User: The target is a ferritin-like diiron domain-containing protein.

Target sequence: MSLADSKTLENLKDAFAGESQANRRYLYFAQKADVEGYNDVATVFRSTAEGETGHAHGHLEFLEEVGDPATGEPMGSTSDNLKASIVGETHEYTDMYPGMARTAREEGFDEIADWFETLAKAEKSHAGRFQKALDSMD

Starting binder: STEERWDAIETADKAEARRLFKEFLYDLADAFGLDDDNEELLEFIDDNVSGINARRKARLLRSDPGFFEDLLIEEAGLSEDQAEAVVDIAFGR

In silico complex, binder last:
């Protein structure tokens, strides 16, 4: 049985996503702890988040053999990683965020719709900057 | 310092953040002579403090200088060199 045909692949993708989400939540909580004056607690959040980066990268190293978990594109080399990132950012600014913004607007969440529209512009900027980086790799 | 200005914007209440962010953007424009006659720049400033919570917009631009540059180019009509210079000033570079 290959990894591509396994439940273990699904578990690796889920673990990578969960570790990545936890990492960003803990960094966000650390900022709040600092604002509130709990600097020792903020250190615990940041230290824990830093350790989980290693876990997430370990998961990603296993996933590399089957492709980028976000896009399905090849990954590993810098050139492949840039191409996968351009694909991902392009989907985000042309499809994902515009769709989310339309839904948020229809449901009456105008500030959130505006936020999604703004993020679509940011993802377009990212795609362009990754493309420039890829072009510079002569 | 520009770091103090970013900090003030991000920690103010909604109305004060709008005022502070607007002032900051105008001061950046004035520093480069991109003044009252530039309708695109004036519209860019108004849009960034009126359409979305100004504090959230300021936080986003502070965390993503490349996006800030690209917005200045695409929506304020700045050249690449002008946008880079404005953003450098915004971050004390």
């Amino acid at each position: 049985m290959s990894l591509a045909d396994s439940k273990t692949l699904e578990n690796l993708k889920d673990a990578f996503a969960g570790e990545s989400q936890a990492n960003r939540r803990y960094l966000y909580f650390a900022q709040k702890a600092d604002v509130e004056g709990y600097n020792d607690v903020a250190t615990v959040f940041r230290s824990t988040a830093e350790g989980e980066t290693g876990h997430a990268h370990g998961h990603l190293e296993f996933l590399e053999e089957v492709g980028d978990p976000a896009t399905g594109e090849p990954m590993g080399s810098t050139s492949d990683n840039l191409k996968a990132s351009i694909v991902g950012e392009t989907h985000e600014y042309t499809d994902m965020y515009p769709g989310m913004a339309r839904t948020a607007r229809e449901e009456g969440f105008d500030e959130i719709a505006d936020w999604f529209e703004t993020l679509a512009k940011a993802e377009k900027s990212h795609a362009g900057r990754f493309q420039k980086a890829l072009d510079s790799m002569d | 310092s520009t770091e103090e200005r970013w900090d003030a914007i991000e920690t103010a209440d909604k109305a004060e953040a709008r005022r502070l962010f607007k002032e900051f953007l105008y001061d950046l424009a004035d520093a480069f002579g991109l003044d009252d006659d530039n309708e695109e720049l004036l519209e860019f400033i108004d849009d960034n403090v009126s359409g979305i919570n100004a504090r959230r917009k300021a936080r986003l631009l502070r965390s993503d200088p490349g996006f800030f540059e690209d917005l200045l180019i695409e929506e304020a009509g700045l050249s690449e060199d002008q946008a880079e210079a404005v953003v450098d000033i915004a971050f004390g570079r």

The structures and outcomes discussed here are all computed predictions, with no binding measurements behind them.

What happens when the first design mutates binder phenylalanine 67 to valine?

Advisor: Predicted binding is essentially unchanged. Phe67, in the binder's fifth helix, lies against target Thr118, Lys121, Ala122 and Ser125, while the smaller valine reaches only Ala122. Binder Leu60 also loses touch with target Leu119. In exchange, binder Asn53 gains hydrogen bonds to target Asp114 and the backbone of Glu111, and binder Lys57 gains a salt bridge to Asp114. These gains may offset the lost packing. The starting design remains the baseline, the best so far, on which the next mutation is made.

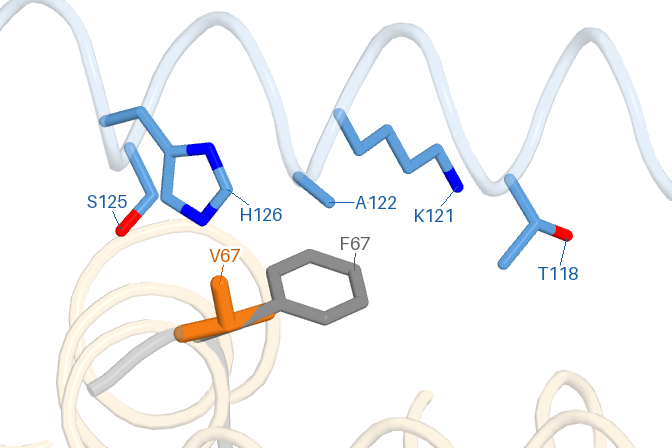
Phenylalanine 67 to valine, with the old side chain in gray, the new one in orange, and target Thr118, Lys121, Ala122, Ser125 and His126 in blue. Dashes in these pictures mark polar contacts in a single prediction; the description keeps to bonds found in a majority of the models.

User: What about isoleucine 52 to proline?

Advisor: This mutation improves predicted binding. Ile52, in a binder loop, rests against target Trp115, whereas proline sits against target Glu111 and Asp114. Binder Asn53 gains hydrogen bonds to Asp114 and the Glu111 backbone, and binder Lys57 pairs with Asp114. Binder Leu60 loses target Leu119 and binder Phe67 loses target Thr118, but the ring keeps its other contacts. The altered loop plausibly lets its polar neighbors engage at little cost in packing. The Pro52 design becomes the baseline.

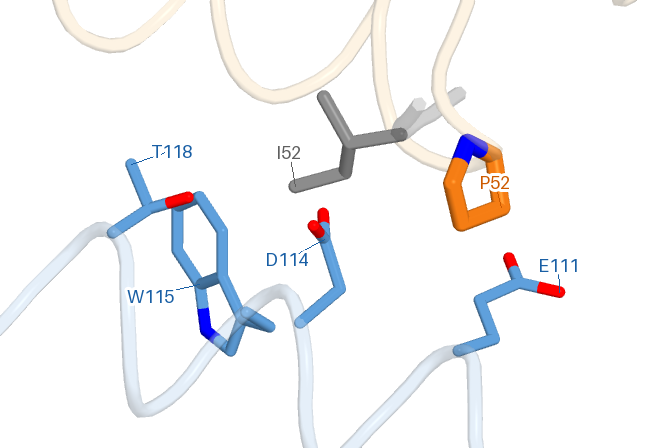
Isoleucine 52 to proline, beside target Glu111, Asp114, Trp115 and Thr118.

User: And proline 52 to alanine at the same spot?

Advisor: Predicted binding stays about level. Alanine still touches target Glu111 but not Asp114, and a salt bridge between binder Glu80 and target Lys132 drops out. Since alanine does about as well, the earlier gain may owe more to replacing isoleucine with something compact than to proline's rigid ring. The baseline keeps Pro52.

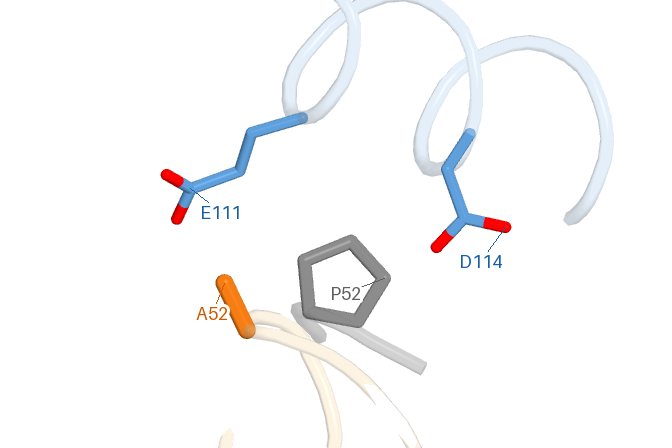
Proline 52 to alanine, with target Glu111 and Asp114.

User: How does leucine 34 to valine fare?

Advisor: It leaves predicted binding much as it was. Neither side chain at this binder loop position has a lasting contact with the target, so shortening it takes nothing from the interface. The mutation is not carried forward.

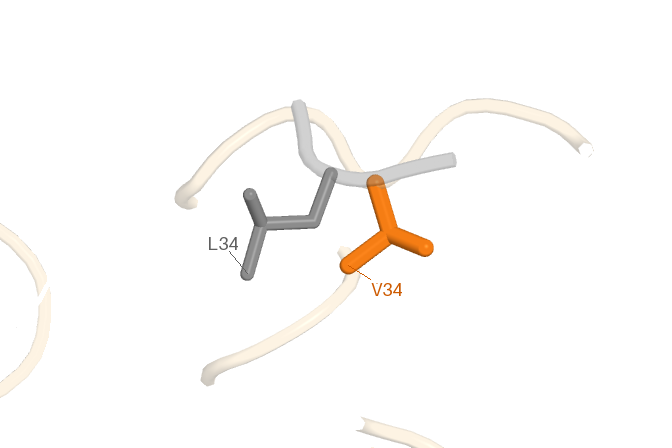
Leucine 34 to valine, with no target residue near enough to draw.

User: What does aspartate 70 to glutamate do?

Advisor: Predicted binding is reduced. Asp70, in the binder's fifth helix, nestles against target Ser125, hydrogen-bonds to it and forms a salt bridge with target Arg129. Glutamate keeps the Ser125 contacts but loses the bridge, and binder Glu80 also parts from target Lys132. The charge is the same, so the likely problem is length: an extra methylene may put the carboxylate out of position for Arg129. Asp70 stays.

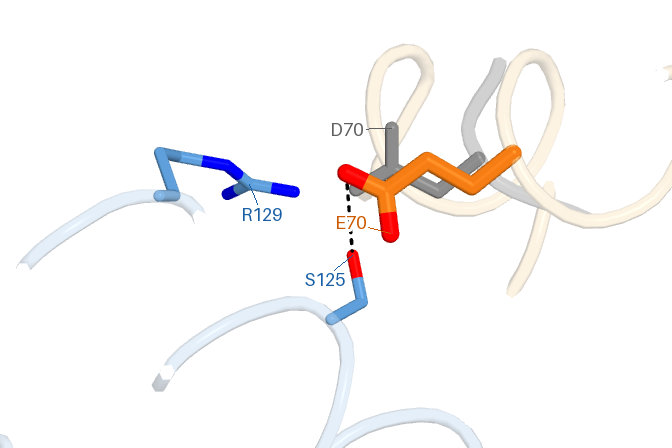
Aspartate 70 to glutamate, with target Ser125 and Arg129.

User: What comes of asparagine 48 to methionine?

Advisor: There is no real change in predicted binding. Position 48 lies in the binder's third helix, and neither asparagine nor the flexible, nonpolar methionine holds a contact with the target. The bridge from binder Glu80 to target Lys132 disappears without evident cost. The baseline stands.

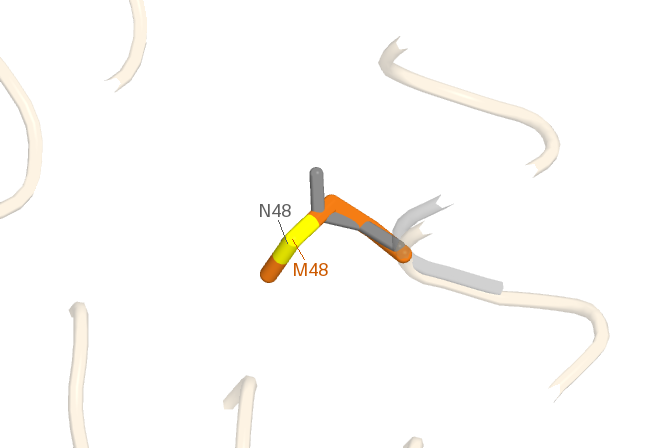
Asparagine 48 to methionine, with no target residue close enough to show.

User: Suppose the design changes glutamate 43 to arginine?

Advisor: Predicted binding is about the same. This reverses a charge in the binder's third helix, which could matter opposite a charged target residue, but neither side chain engages the target. The baseline retains Glu43.

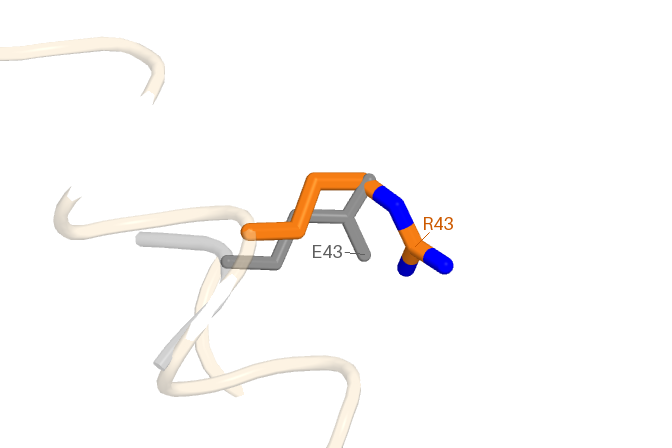
Glutamate 43 to arginine, with no target residue in drawing range.

User: And aspartate 36 to glutamate?

Advisor: Predicted binding holds steady. The acid in this binder loop has no persistent partner on the target at either length. That probably explains why a substitution that is costly at binder position 70 is tolerated here. It is not adopted.

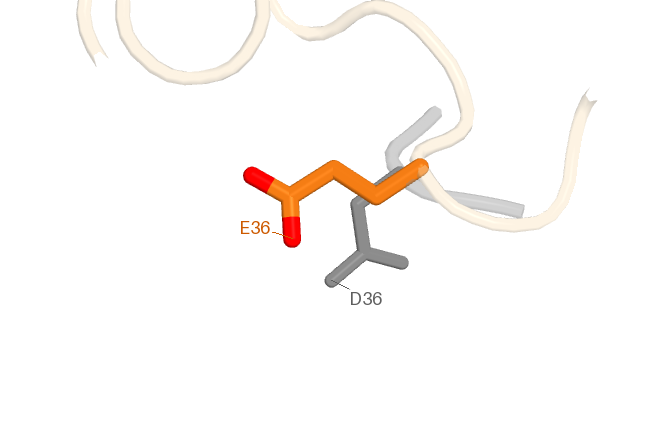
Aspartate 36 to glutamate, with no target residue nearby to draw.

User: What is the effect of glutamate 80 to glycine?

Advisor: The design is effectively unchanged in predicted binding. Glu80, in the binder's sixth helix, forms a salt bridge with target Lys132, and glycine has no side chain to replace it. The bridge therefore seems to contribute little, as is common for ion pairs that compete with water. Glu80 remains in the baseline.

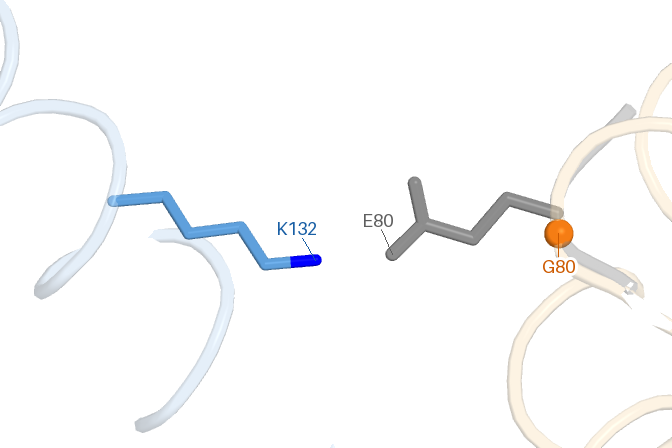
Glutamate 80 to glycine, with target Lys132.

User: How about asparagine 53 to aspartate?

Advisor: This reduces predicted binding. Binder Asn53, next to Pro52 in the loop, hydrogen-bonds to target Asp114 and the Glu111 backbone and leans on target Trp115. Aspartate only grazes Glu111. Salt bridges from binder Lys14, Lys57 and Glu80 to target Glu111, Asp114 and Lys132, respectively, also go, although binder Leu60 regains target Leu119.

Asparagine's amide can donate hydrogen bonds, while a charged aspartate side chain cannot. Losing that donor and placing a negative charge beside the target's acids probably unsettles the whole patch. Asn53 is kept.

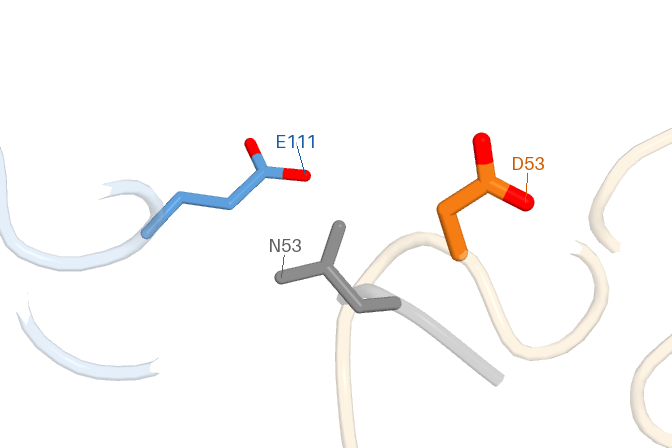
Asparagine 53 to aspartate near target Glu111, with the old binder overlaid on the new pose.

User: What happens with lysine 14 to glycine?

Advisor: Predicted binding shows no appreciable shift. Lys14, in the binder's second helix, makes a salt bridge with target Glu111 that glycine cannot. Binder Arg56 also pairs with Glu111, which may make the lysine dispensable. The baseline stays as it is.

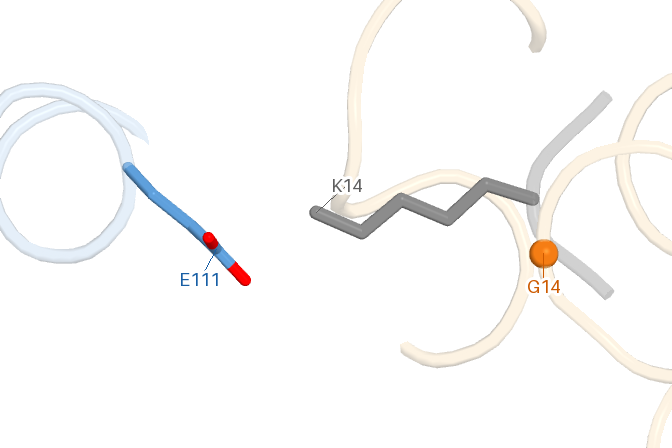
Lysine 14 to glycine, with target Glu111.

User: And phenylalanine 67 to isoleucine?

Advisor: Predicted binding is greatly reduced. The binder's ring spans target Lys121, Ala122 and Ser125, while isoleucine meets Ala122 and His126. Other contacts rearrange too: binder Leu60 and Glu75 settle against target Ala122 and Lys121, respectively, while binder Pro52 loses target Asp114 and binder Glu80 loses target Lys132.

A branched side chain probably cannot cover this stretch of helix as a flat ring does. Valine also gives up coverage, but in the starting design it comes with new polar contacts that this baseline already has. That could account for the different outcomes, though the contacts do not fully explain so large a drop. Phe67 stays.

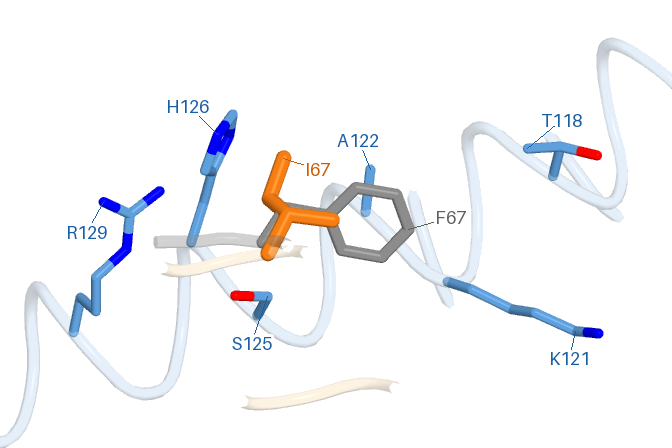
Phenylalanine 67 to isoleucine, among target Thr118, Lys121, Ala122, Ser125, His126 and Arg129.

User: What does alanine 29 to valine give?

Advisor: It gives much the same predicted binding. Neither residue at this site in the binder's second helix makes a stable target contact, and only the dispensable link from binder Glu80 to target Lys132 is lost. The baseline keeps Ala29.

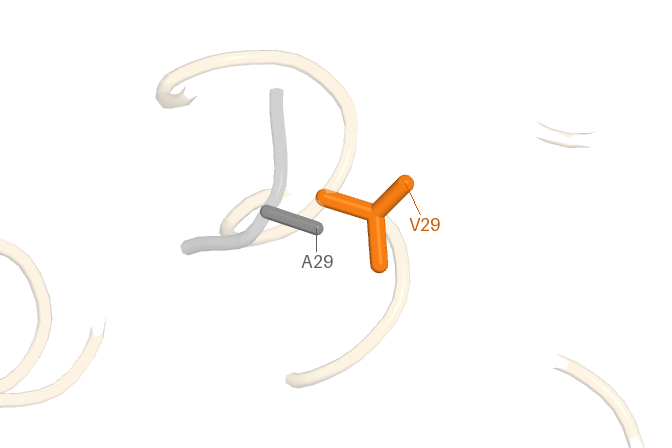
Alanine 29 to valine, with no target residue close enough to appear.

User: How does asparagine 48 to phenylalanine turn out?

Advisor: Predicted binding is improved. Where binder Asn48 has no lasting contact, phenylalanine brushes target Thr118, while the salt bridge from binder Glu80 to target Lys132 lapses. So light a touch does not explain the gain well. Methionine brings no benefit here, so the ring's shape may matter more than nonpolar character alone, perhaps by supporting the edge of the interface. This design, with Phe48 and Pro52, becomes the baseline.

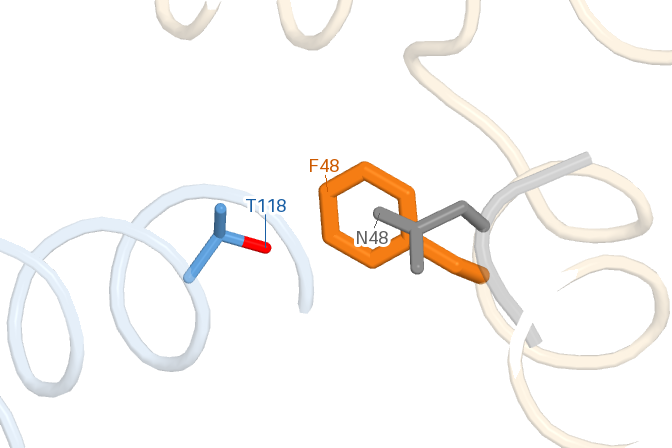
Asparagine 48 to phenylalanine, with target Thr118.

User: What about phenylalanine 67 to tyrosine?

Advisor: The result is reduced predicted binding. Tyrosine lies against the same target residues as binder Phe67, namely Lys121, Ala122 and Ser125, so the contacts offer no clear cause. Its added hydroxyl may be awkward to accommodate, or may shed water without finding a hydrogen-bond partner. The baseline retains Phe67.

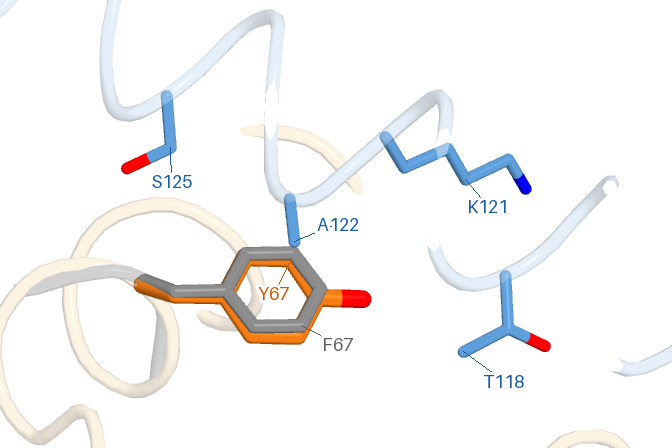
Phenylalanine 67 to tyrosine, with target Thr118, Lys121, Ala122 and Ser125.

User: And glutamate 80 to aspartate?

Advisor: Predicted binding is practically unaffected. In this baseline binder Glu80 only skims target Lys132, and the shorter aspartate has no consistent contact. This agrees with the glycine design in suggesting that the position matters little. The mutation is not kept.

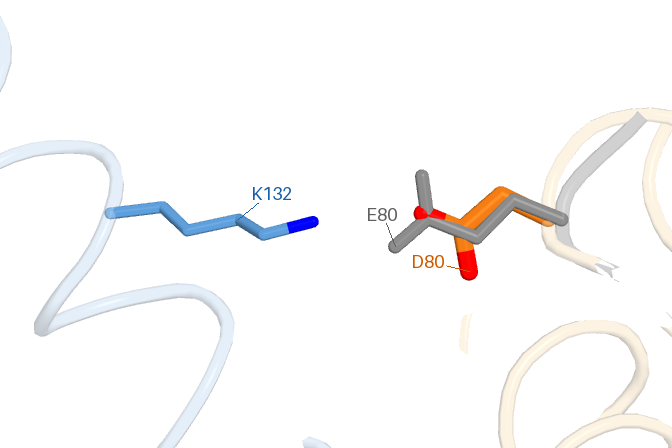
Glutamate 80 to aspartate, with target Lys132.

User: What follows from lysine 57 to glutamine?

Advisor: The mutation reduces predicted binding. Lys57, in the binder's fourth helix, forms a salt bridge with target Asp114 and lies along target Thr118. Glutamine, shorter and uncharged, makes only glancing contact with target Trp115 and Thr118. The binder's nearby loop loosens as well: Pro52 leaves Asp114, and Asn53 loses its hydrogen bond to Asp114 and its contact with Trp115. The lysine's charge and reach appear to help hold this cluster in place, and Lys57 stays.

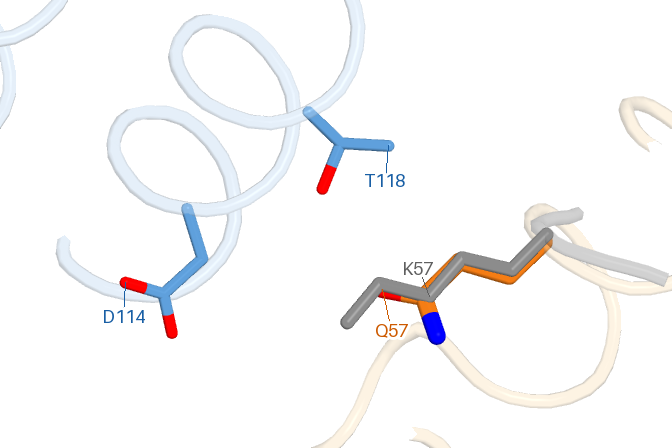
Lysine 57 to glutamine, with target Asp114 and Thr118.

User: How does valine 86 to alanine compare?

Advisor: It is on a par with the baseline in predicted binding. Neither residue at this site in the binder's sixth helix keeps contact with the target, and the interface appears indifferent to the lost bulk. Val86 is retained.

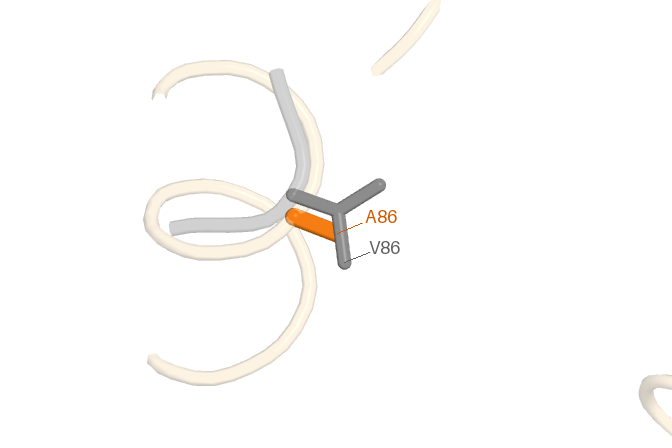
Valine 86 to alanine, with no target residue near enough to include.

User: What does aspartate 70 to glutamate do now that the binder carries Phe48?

Advisor: Predicted binding is again reduced. Glutamate still touches target Ser125, but this time loses the hydrogen bond to it as well as the salt bridge to target Arg129. That arginine also loses its hydrogen bond to the backbone of binder Gly66 and its bridge to binder Glu69, pairing with binder Asp64 instead. A reduction in both backgrounds supports the inference that the shorter acid suits this site. Asp70 stays.

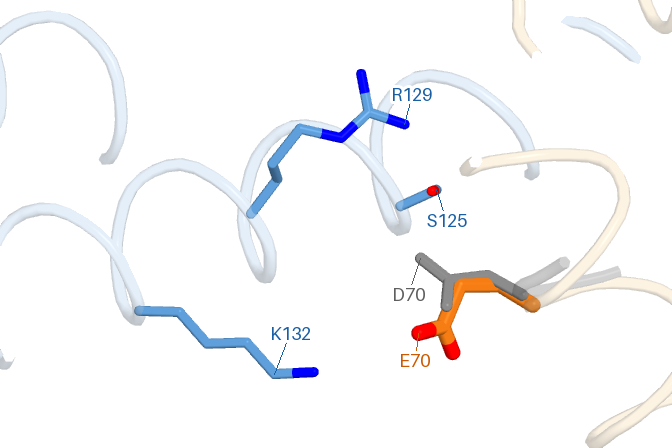
Aspartate 70 to glutamate, with target Ser125, Arg129 and Lys132.

User: Which design is best overall?

Advisor: It is the one combining isoleucine 52 to proline with asparagine 48 to phenylalanine. Its predicted binding is greatly improved over the starting design, and its interface is modelled with confidence.

Final binder: STEERWDAIETADKAEARRLFKEFLYDLADAFGLDDDNEELLEFIDDFVSGPNARRKARLLRSDPGFFEDLLIEEAGLSEDQAEAVVDIAFGR

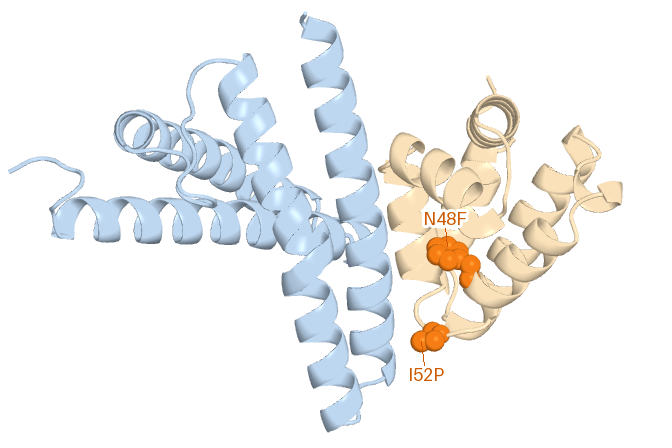
The whole final complex, with the target in pale blue, the binder in pale orange, and the changed side chains, Phe48 and Pro52, as orange spheres.

User: What does this target want from a binder?

Advisor: The predictions favor a binder that follows the target's helical surface from Glu111 to Arg129. At the acidic end, target Glu111 and Asp114 are best met by hydrogen-bond donors and positive charge, especially binder Asn53 and Lys57, with a compact proline or alanine at position 52. Binder Arg56 pairs with Glu111 and joins binder Leu60 against target Trp115, though no mutation tests either.

In the middle, the predictions favor phenylalanine at binder position 67, across target Lys121, Ala122 and Ser125. They also favor it at binder position 48, near target Thr118, for less certain reasons. At the other end, a short acid at binder position 70 suits target Ser125 and Arg129, with binder Glu69 and the Gly66 backbone also holding the arginine.

The binder changes to avoid are an acid at 53, glutamine at 57, isoleucine or tyrosine at 67, and glutamate at 70, even though several look conservative. The salt bridges from binder Lys14 and Glu80 each appear optional, and the mutations tried at 29, 34, 36, 43 and 86, which make no lasting target contact, leave predicted binding about the same.